# Shaping a minibinder against a lipocalin-like protein

The target was a lipocalin-like domain-containing protein from Flavobacteriaceae.

Target sequence, possibly one domain of the protein: MKVWYCVFTVCLLLGCGSRVDPGALPQLNGYWEIEKVVFPDGSNKTYEVNTSIDFIEIKGQQGFRKKMQPQFDGTFNTSDDAEQFTVISVKNRLIMRYSNADNHWEETLVEITTDHFQVLSEDGVTYHYKRYEPLEMN

Starting binder, a helical minibinder of 76 residues: SSKIVKYTRLKILKRILEYAKKKGLVSPKDKKEFNDLGNQLLQMLAPDRPFTEEEEEEFEEILAEMIAILIKIFNQ

Co-folded model of the target and the binder:
Amino acid sequence: MKVWYCVFTVCLLLGCGSRVDPGALPQLNGYWEIEKVVFPDGSNKTYEVNTSIDFIEIKGQQGFRKKMQPQFDGTFNTSDDAEQFTVISVKNRLIMRYSNADNHWEETLVEITTDHFQVLSEDGVTYHYKRYEPLEMN
Amino acid sequence: SSKIVKYTRLKILKRILEYAKKKGLVSPKDKKEFNDLGNQLLQMLAPDRPFTEEEEEEFEEILAEMIAILIKIFNQ
């Protein structure tokens, strides 16, 4: 048996895809805009300019997500609507479970960094977010 | 134009206004006027579709108004 067959077999047995460290959850805090959506067929859509963004606040494993409209003066318009979520761990995966009055849905956290995060929907769509930078620069 | 180019032009004008604000050159009235026009341009960029010819002309007119405000500010 060739050595690289053994290496490949070991990687398949150990490889469960990428894992998001629960210690990264605080990095979800802040403002995010959609960058790219990847559909199950491999096609994608990239976003050039967004007038709606997401605000996320998370403490521990409980949080909410809320749509906001940045204004040219650096303020935000918002509604009272927010989607509550709980992060749960299932088979070494972090899952954001959202709920509102009559609906529940889930997204799997695929990546969290300081400047990006990715989620996989139940429909197999991958959403790529980048951290929102306000028009008023430092 | 692409919307990325339009958005970049808008960001450049915002940076110029911020510079003028740091120099104490911007009245509250001029700031409000400038920001209101900027919001109009942001709203025009929002739809996920190409600009019509009419929208192209309107964008350039509003952008020209924003530039005129900056010229006024720096000529005081």

The site combined strands and loops around target Phe72, whose ring met side chains from all three binder helices. Target Val49 and Leu135 offered further hydrophobic surface, while Lys45, Glu48, Asp73 and Glu136 supplied charge. All structures and binding effects described here were computed, not measured.

Each candidate was made by changing the binder sequence of the best design so far.

## Candidate 1: Glu18→Arg

Binder Glu18, on helix 1, lay against target Glu136, bringing two negative charges together. With arginine, the modelled interaction stayed about the same, and the change was not kept. Arg18 found no steady partner, suggesting that removing the repulsion was not enough.

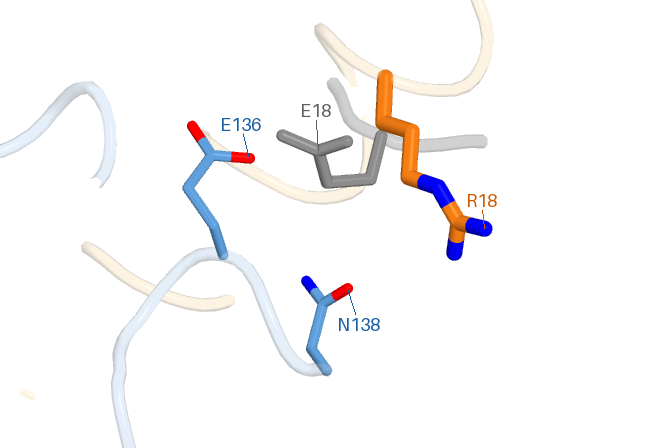
Glu18→Arg, with the old side chain gray, the new one orange, and target Glu136 and Asn138 blue. Only one of the repeated predictions is pictured each time, with dashes for its possible hydrogen bonds; the text follows the consensus of the predictions, so the two can differ.

## Candidate 2: Phe34→Trp

On helix 2, binder Phe34 rested against target Phe72. Tryptophan made the modelled interaction weaker and was dropped. No reliable bound arrangement emerged, perhaps because the larger ring crowded the residues surrounding Phe72.

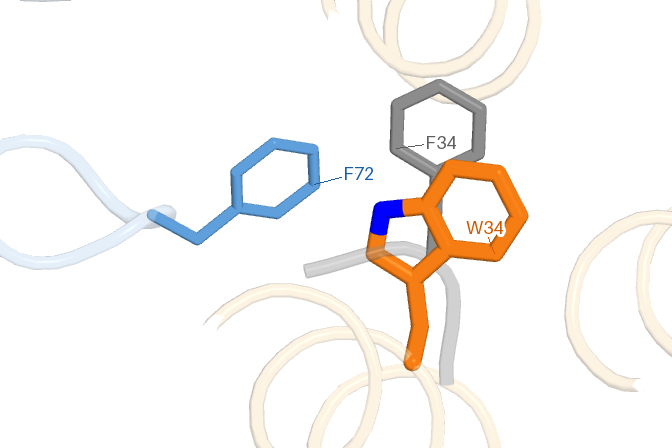
Phe34→Trp beside target Phe72.

## Candidate 3: Tyr7→Arg

Binder Tyr7, on helix 1, covered target Val49 and Leu135. The modelled interaction weakened with arginine, so tyrosine stayed. The binder's placement became uncertain; a charged side chain was probably a poor substitute for a ring on this hydrophobic patch.

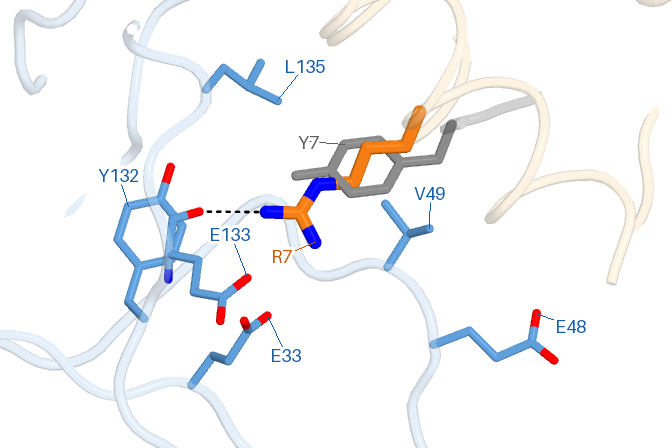
Tyr7→Arg among target residues including Val49, Tyr132 and Leu135.

## Candidate 4: Glu18→His

Histidine replaced the binder glutamate next to target Glu136. The modelled interaction was essentially unchanged, and the starting design remained the best so far. His18 only grazed target Met137 and Asn138, while binder Arg15 gained a salt bridge to Glu136 that brought no evident net benefit.

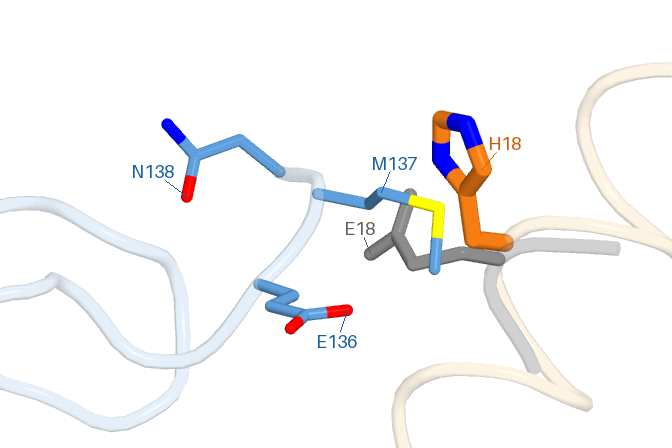
Glu18→His near target Glu136, Met137 and Asn138.

## Candidate 5: Gly38→Ala and Leu42→Ile

On helix 2, binder Gly38 brushed target Phe72, and binder Leu42 contacted both Phe72 and target Leu135. The pair gave a weaker modelled interaction and was discarded. The complex could not be predicted confidently. An added methyl group or branching near the backbone may have disturbed the fit, but neither change was tested alone.

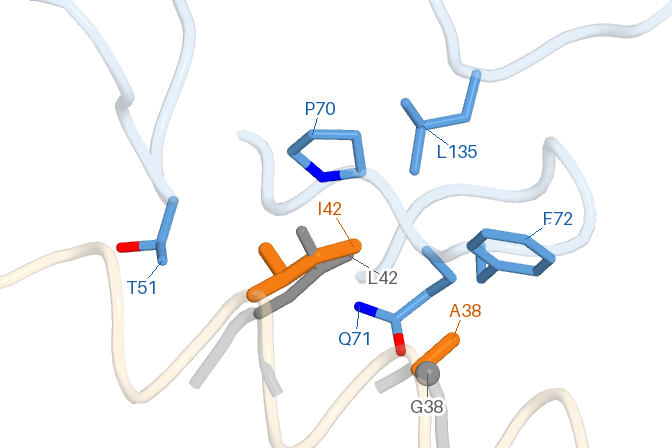
Gly38→Ala and Leu42→Ile with target Gln71, Phe72 and Leu135.

## Candidate 6: Glu18→Tyr

Tyrosine took the place of binder Glu18, which faced the like charge of target Glu136. The modelled interaction grew stronger, making this the best design so far.

Tyr18 lay against target Met137 and Asn138. Binder Lys14 gained hydrogen bonds to Asn138 and the Met137 backbone, and binder Lys21 gained one to the Asn138 backbone. Since arginine and histidine had also removed the negative charge, the benefit probably came from the larger ring helping to settle the target's C-terminal tail against helix 1.

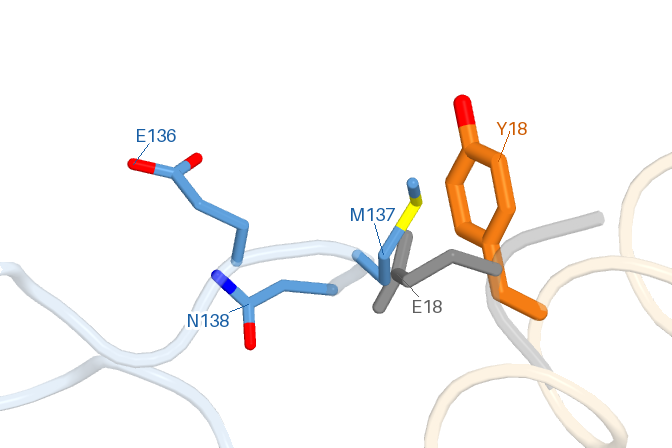
Glu18→Tyr alongside target Glu136, Met137 and Asn138.

## Candidate 7: Leu10→Phe

Binder Leu10, on helix 1, sat against target Phe72. Phenylalanine left the modelled interaction far weaker, and leucine was retained. No dependable binding geometry was found. Both residues are hydrophobic, so the likely problem was the ring's bulk and rigidity.

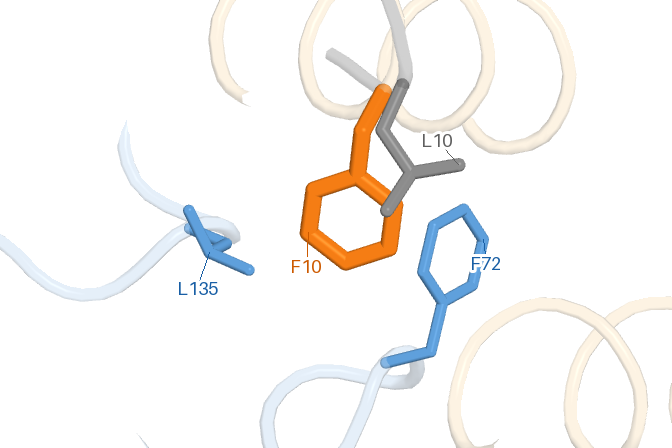
Leu10→Phe with target Phe72 and Leu135.

## Candidate 8: Lys14→Arg

Binder Lys14, on helix 1, touched target Phe72 and Leu135 and hydrogen-bonded to Asn138 and the backbones of Phe72 and Met137. Arginine weakened the modelled interaction and was set aside. It contacted Phe72, Leu135 and Met137 without those bonds; binder Lys21 also lost its bond to Asn138, and binder Asn39 its packing against Phe72. The broad guanidinium group apparently fitted this network poorly despite preserving the charge.

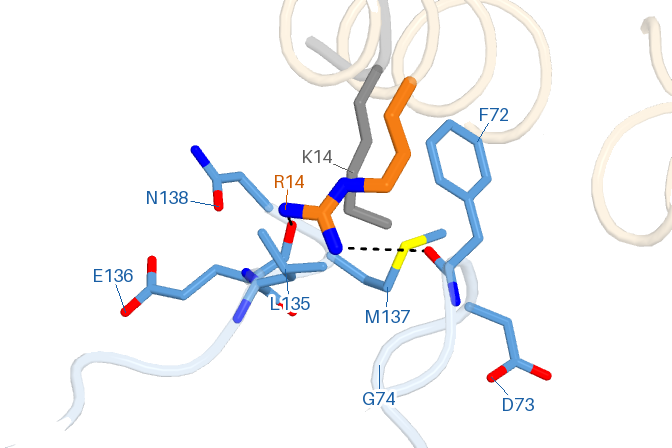
Lys14→Arg amid target Phe72, Leu135, Met137 and Asn138.

## Candidate 9: Leu42→Met

In the best design so far, binder Leu42 leaned on target Phe72. A weaker modelled interaction followed the change to methionine, which was not adopted. Met42 reached both Phe72 and target Leu135, and binder Arg15 met target Met137. These added contacts did not explain the decline.

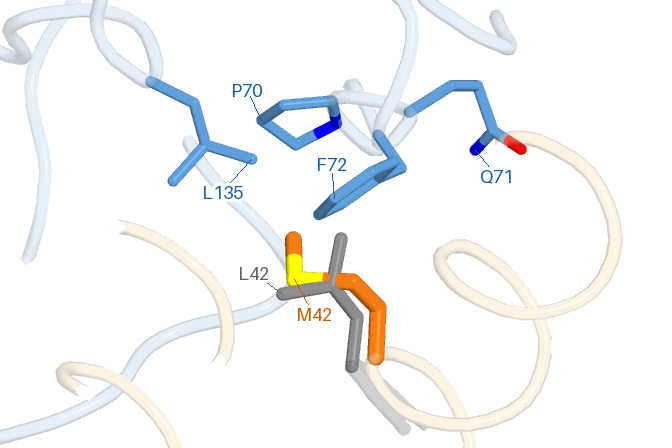
Leu42→Met near target Pro70, Gln71, Phe72 and Leu135.

## Candidate 10: Leu45→Lys and Asp48→Arg

Binder Leu45, on helix 2, touched target Val49, while Asp48 in the following binder loop formed a salt bridge with target Lys45. The modelled interaction became much weaker, and both changes were dropped. The binder had no trustworthy placement. Putting charge against valine or turning the salt bridge into a repulsion could each have contributed.

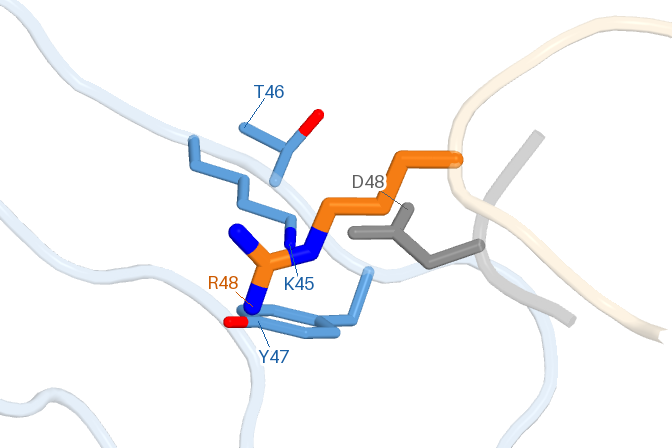
Asp48→Arg, overlaid on the earlier design's pose, with target Lys45, Thr46 and Tyr47.

## Candidate 11: Lys31→Glu and Leu42→Val

On helix 2, binder Lys31 had no steady target contact, whereas binder Leu42 met target Phe72. Together, the changes greatly weakened the modelled interaction, so neither was kept. The bound geometry was unresolved. Valine may have been too short to cover Phe72, although the charge reversal could also have mattered.

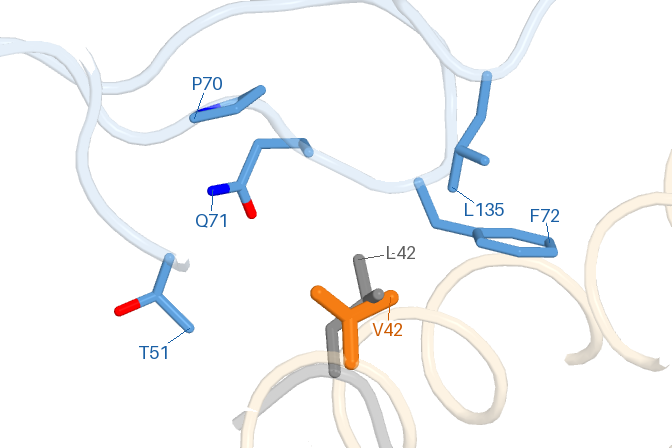
Leu42→Val with target Gln71, Phe72 and Leu135.

## Candidate 12: Ala46→Val

Binder Ala46, late in helix 2, nestled against target Thr51. With valine the modelled interaction was far weaker, and alanine stayed. No convincing complex emerged, possibly because there was room for little more than a methyl group.

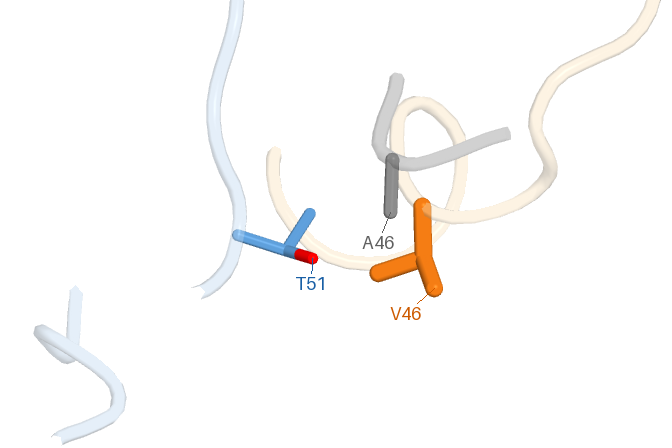
Ala46→Val beside target Thr51.

## Candidate 13: Asn39→Gln

Binder Asn39, on helix 2, contacted target Gln71 and Phe72 and hydrogen-bonded to the Phe72 backbone. The modelled interaction held roughly level with glutamine, which was not carried forward. Gln39 kept the backbone bond and added one to Gln71, but no longer packed against Phe72, and binder Lys14 lost its bond to target Asn138. Gains and losses may have cancelled.

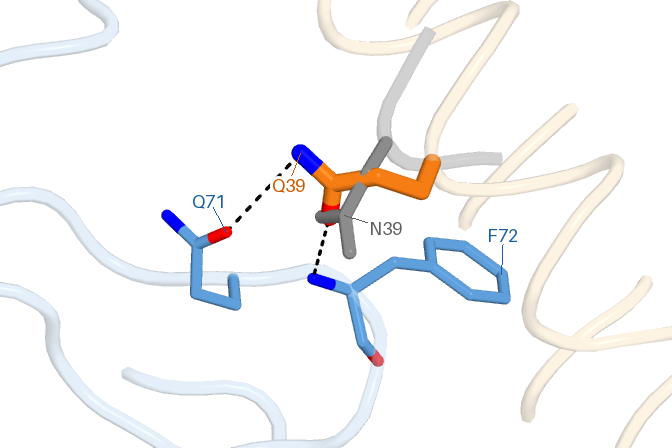
Asn39→Gln next to target Gln71 and Phe72.

## Candidate 14: Lys14→Phe and Asn39→Glu

Binder Lys14 and Asn39 both hydrogen-bonded to the target Phe72 backbone, and Lys14 also bonded to the target's tail. Replacing both made the modelled interaction much weaker, and the candidate was discarded. Its position on the target was uncertain. Neither new side chain normally donates a hydrogen bond, a plausible cause, though their effects could not be separated.

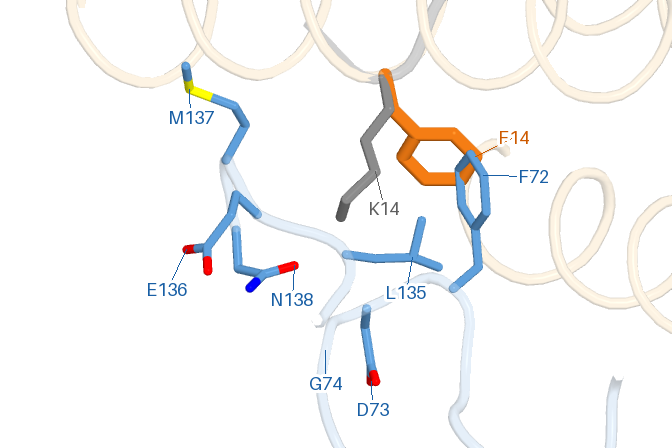
Lys14→Phe, overlaid on the earlier design's pose, with target Phe72, Met137 and Asn138.

## Candidate 15: Asp48→Glu

Binder Asp48, the salt-bridge partner of target Lys45, was lengthened by one carbon. This made little difference to the modelled interaction, so aspartate remained. Glu48 lay against target Lys45 and Tyr47, and that packing perhaps offset the loss of the salt bridge.

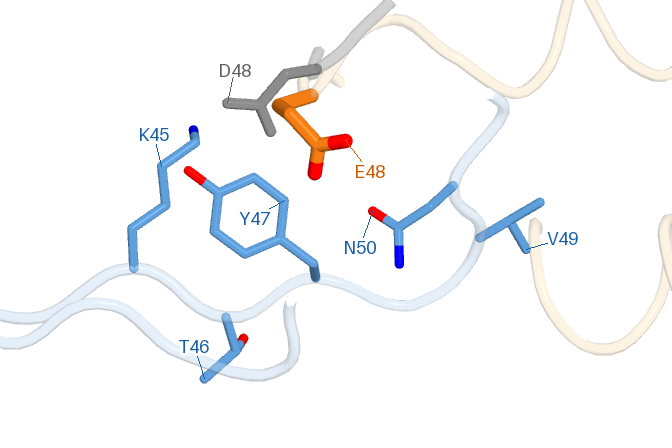
Asp48→Glu near target Lys45, Tyr47 and Val49.

## Candidate 16: Lys14→Asn

Binder Lys14, which linked target Phe72 to Met137 and Asn138 through hydrogen bonds, became a shorter, neutral asparagine. The modelled interaction strengthened, and Asn14 joined Tyr18 in the best design so far.

Asn14 hydrogen-bonded to the backbones of target Phe72 and Glu136, packed against both residues and Leu135, and bonded through its own backbone to Asn138. Binder Leu17 now touched Asn138, while Tyr18 traded Met137 for contact with Glu136 and a backbone hydrogen bond to Asn138. Binder Tyr7 lost contact with Leu135, and binder Lys21 lost its bond to Asn138. The compact amide probably bridged the two target loops more snugly than lysine or arginine could.

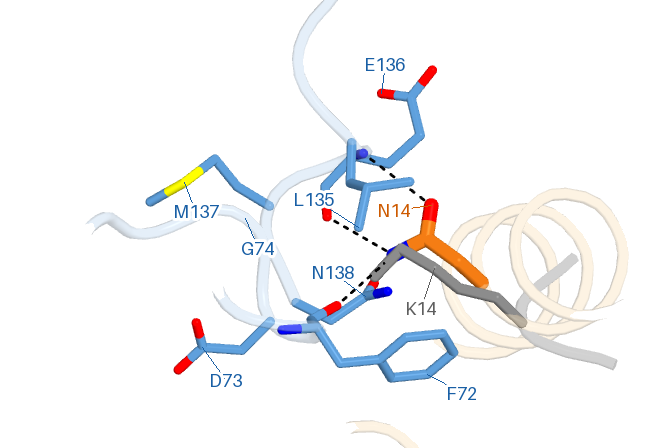
Lys14→Asn amid target Phe72, Leu135, Glu136 and Asn138.

## Candidate 17: Lys3→Arg and Phe34→Met

Binder Lys3, on helix 1, only skimmed target Glu48 and Val49, while binder Phe34 rested on target Phe72. The pair produced a stronger modelled interaction, and both changes were kept.

Arg3 lay against Val49 and hydrogen-bonded to its backbone, whereas Met34 scarcely reached Phe72. Binder Lys31 gained a bond to the target Asn138 backbone as binder Asn14 lost its bond to that residue. Binder Asn39 and Leu45 stopped packing against Phe72 and Val49, respectively. The new bonds may have outweighed the losses, but neither change could be credited alone.

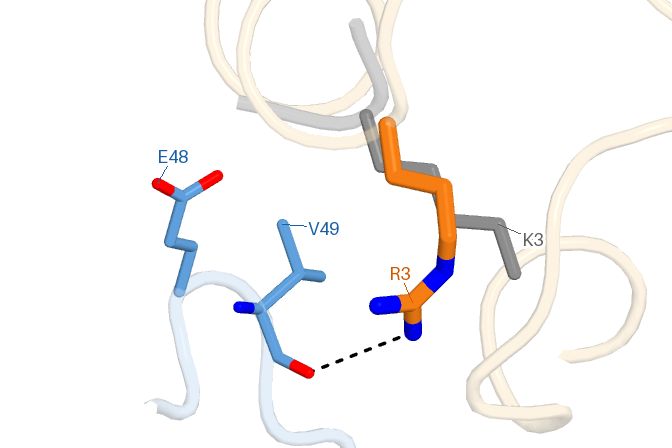
Lys3→Arg beside target Glu48 and Val49.

## What the target wants from a binder

Candidate 17 was the overall best, carrying Lys3→Arg, Lys14→Asn, Glu18→Tyr and Phe34→Met. Its interface was confidently predicted, and its modelled interaction was far stronger than the starting design's.

Final sequence: SSRIVKYTRLKILNRILYYAKKKGLVSPKDKKEMNDLGNQLLQMLAPDRPFTEEEEEEFEEILAEMIAILIKIFNQ

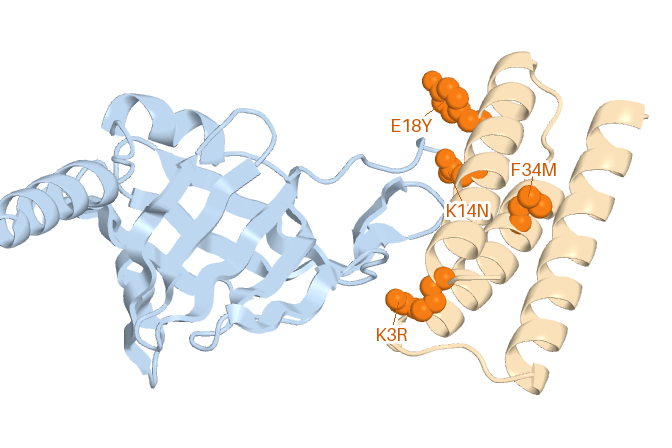
The final complex, with the target pale blue, the binder pale orange and side chains that differ from the start as orange spheres.

The predictions favored surrounding target Phe72 with nonaromatic hydrophobic side chains: binder Leu10, Leu42 and Met66. They also favored hydrogen bonds to the target backbone, from a short amide at binder position 14 and either amide at 39. Tyrosine suited position 7, against target Val49, and position 18, against the tail. At the edge, a small residue suited position 46 and either acidic residue suited 48, facing target Lys45. Arg3 and Met34 were supported only as a pair.

The predictions disfavored extra bulk at binder positions 10, 34 and 46, and arginine at 7 or 14. Every candidate that replaced Leu42 also fared worse, although only methionine was tested alone. Positive charges at 45 and 48, and Phe14 with Glu39, were strongly disfavored as combinations.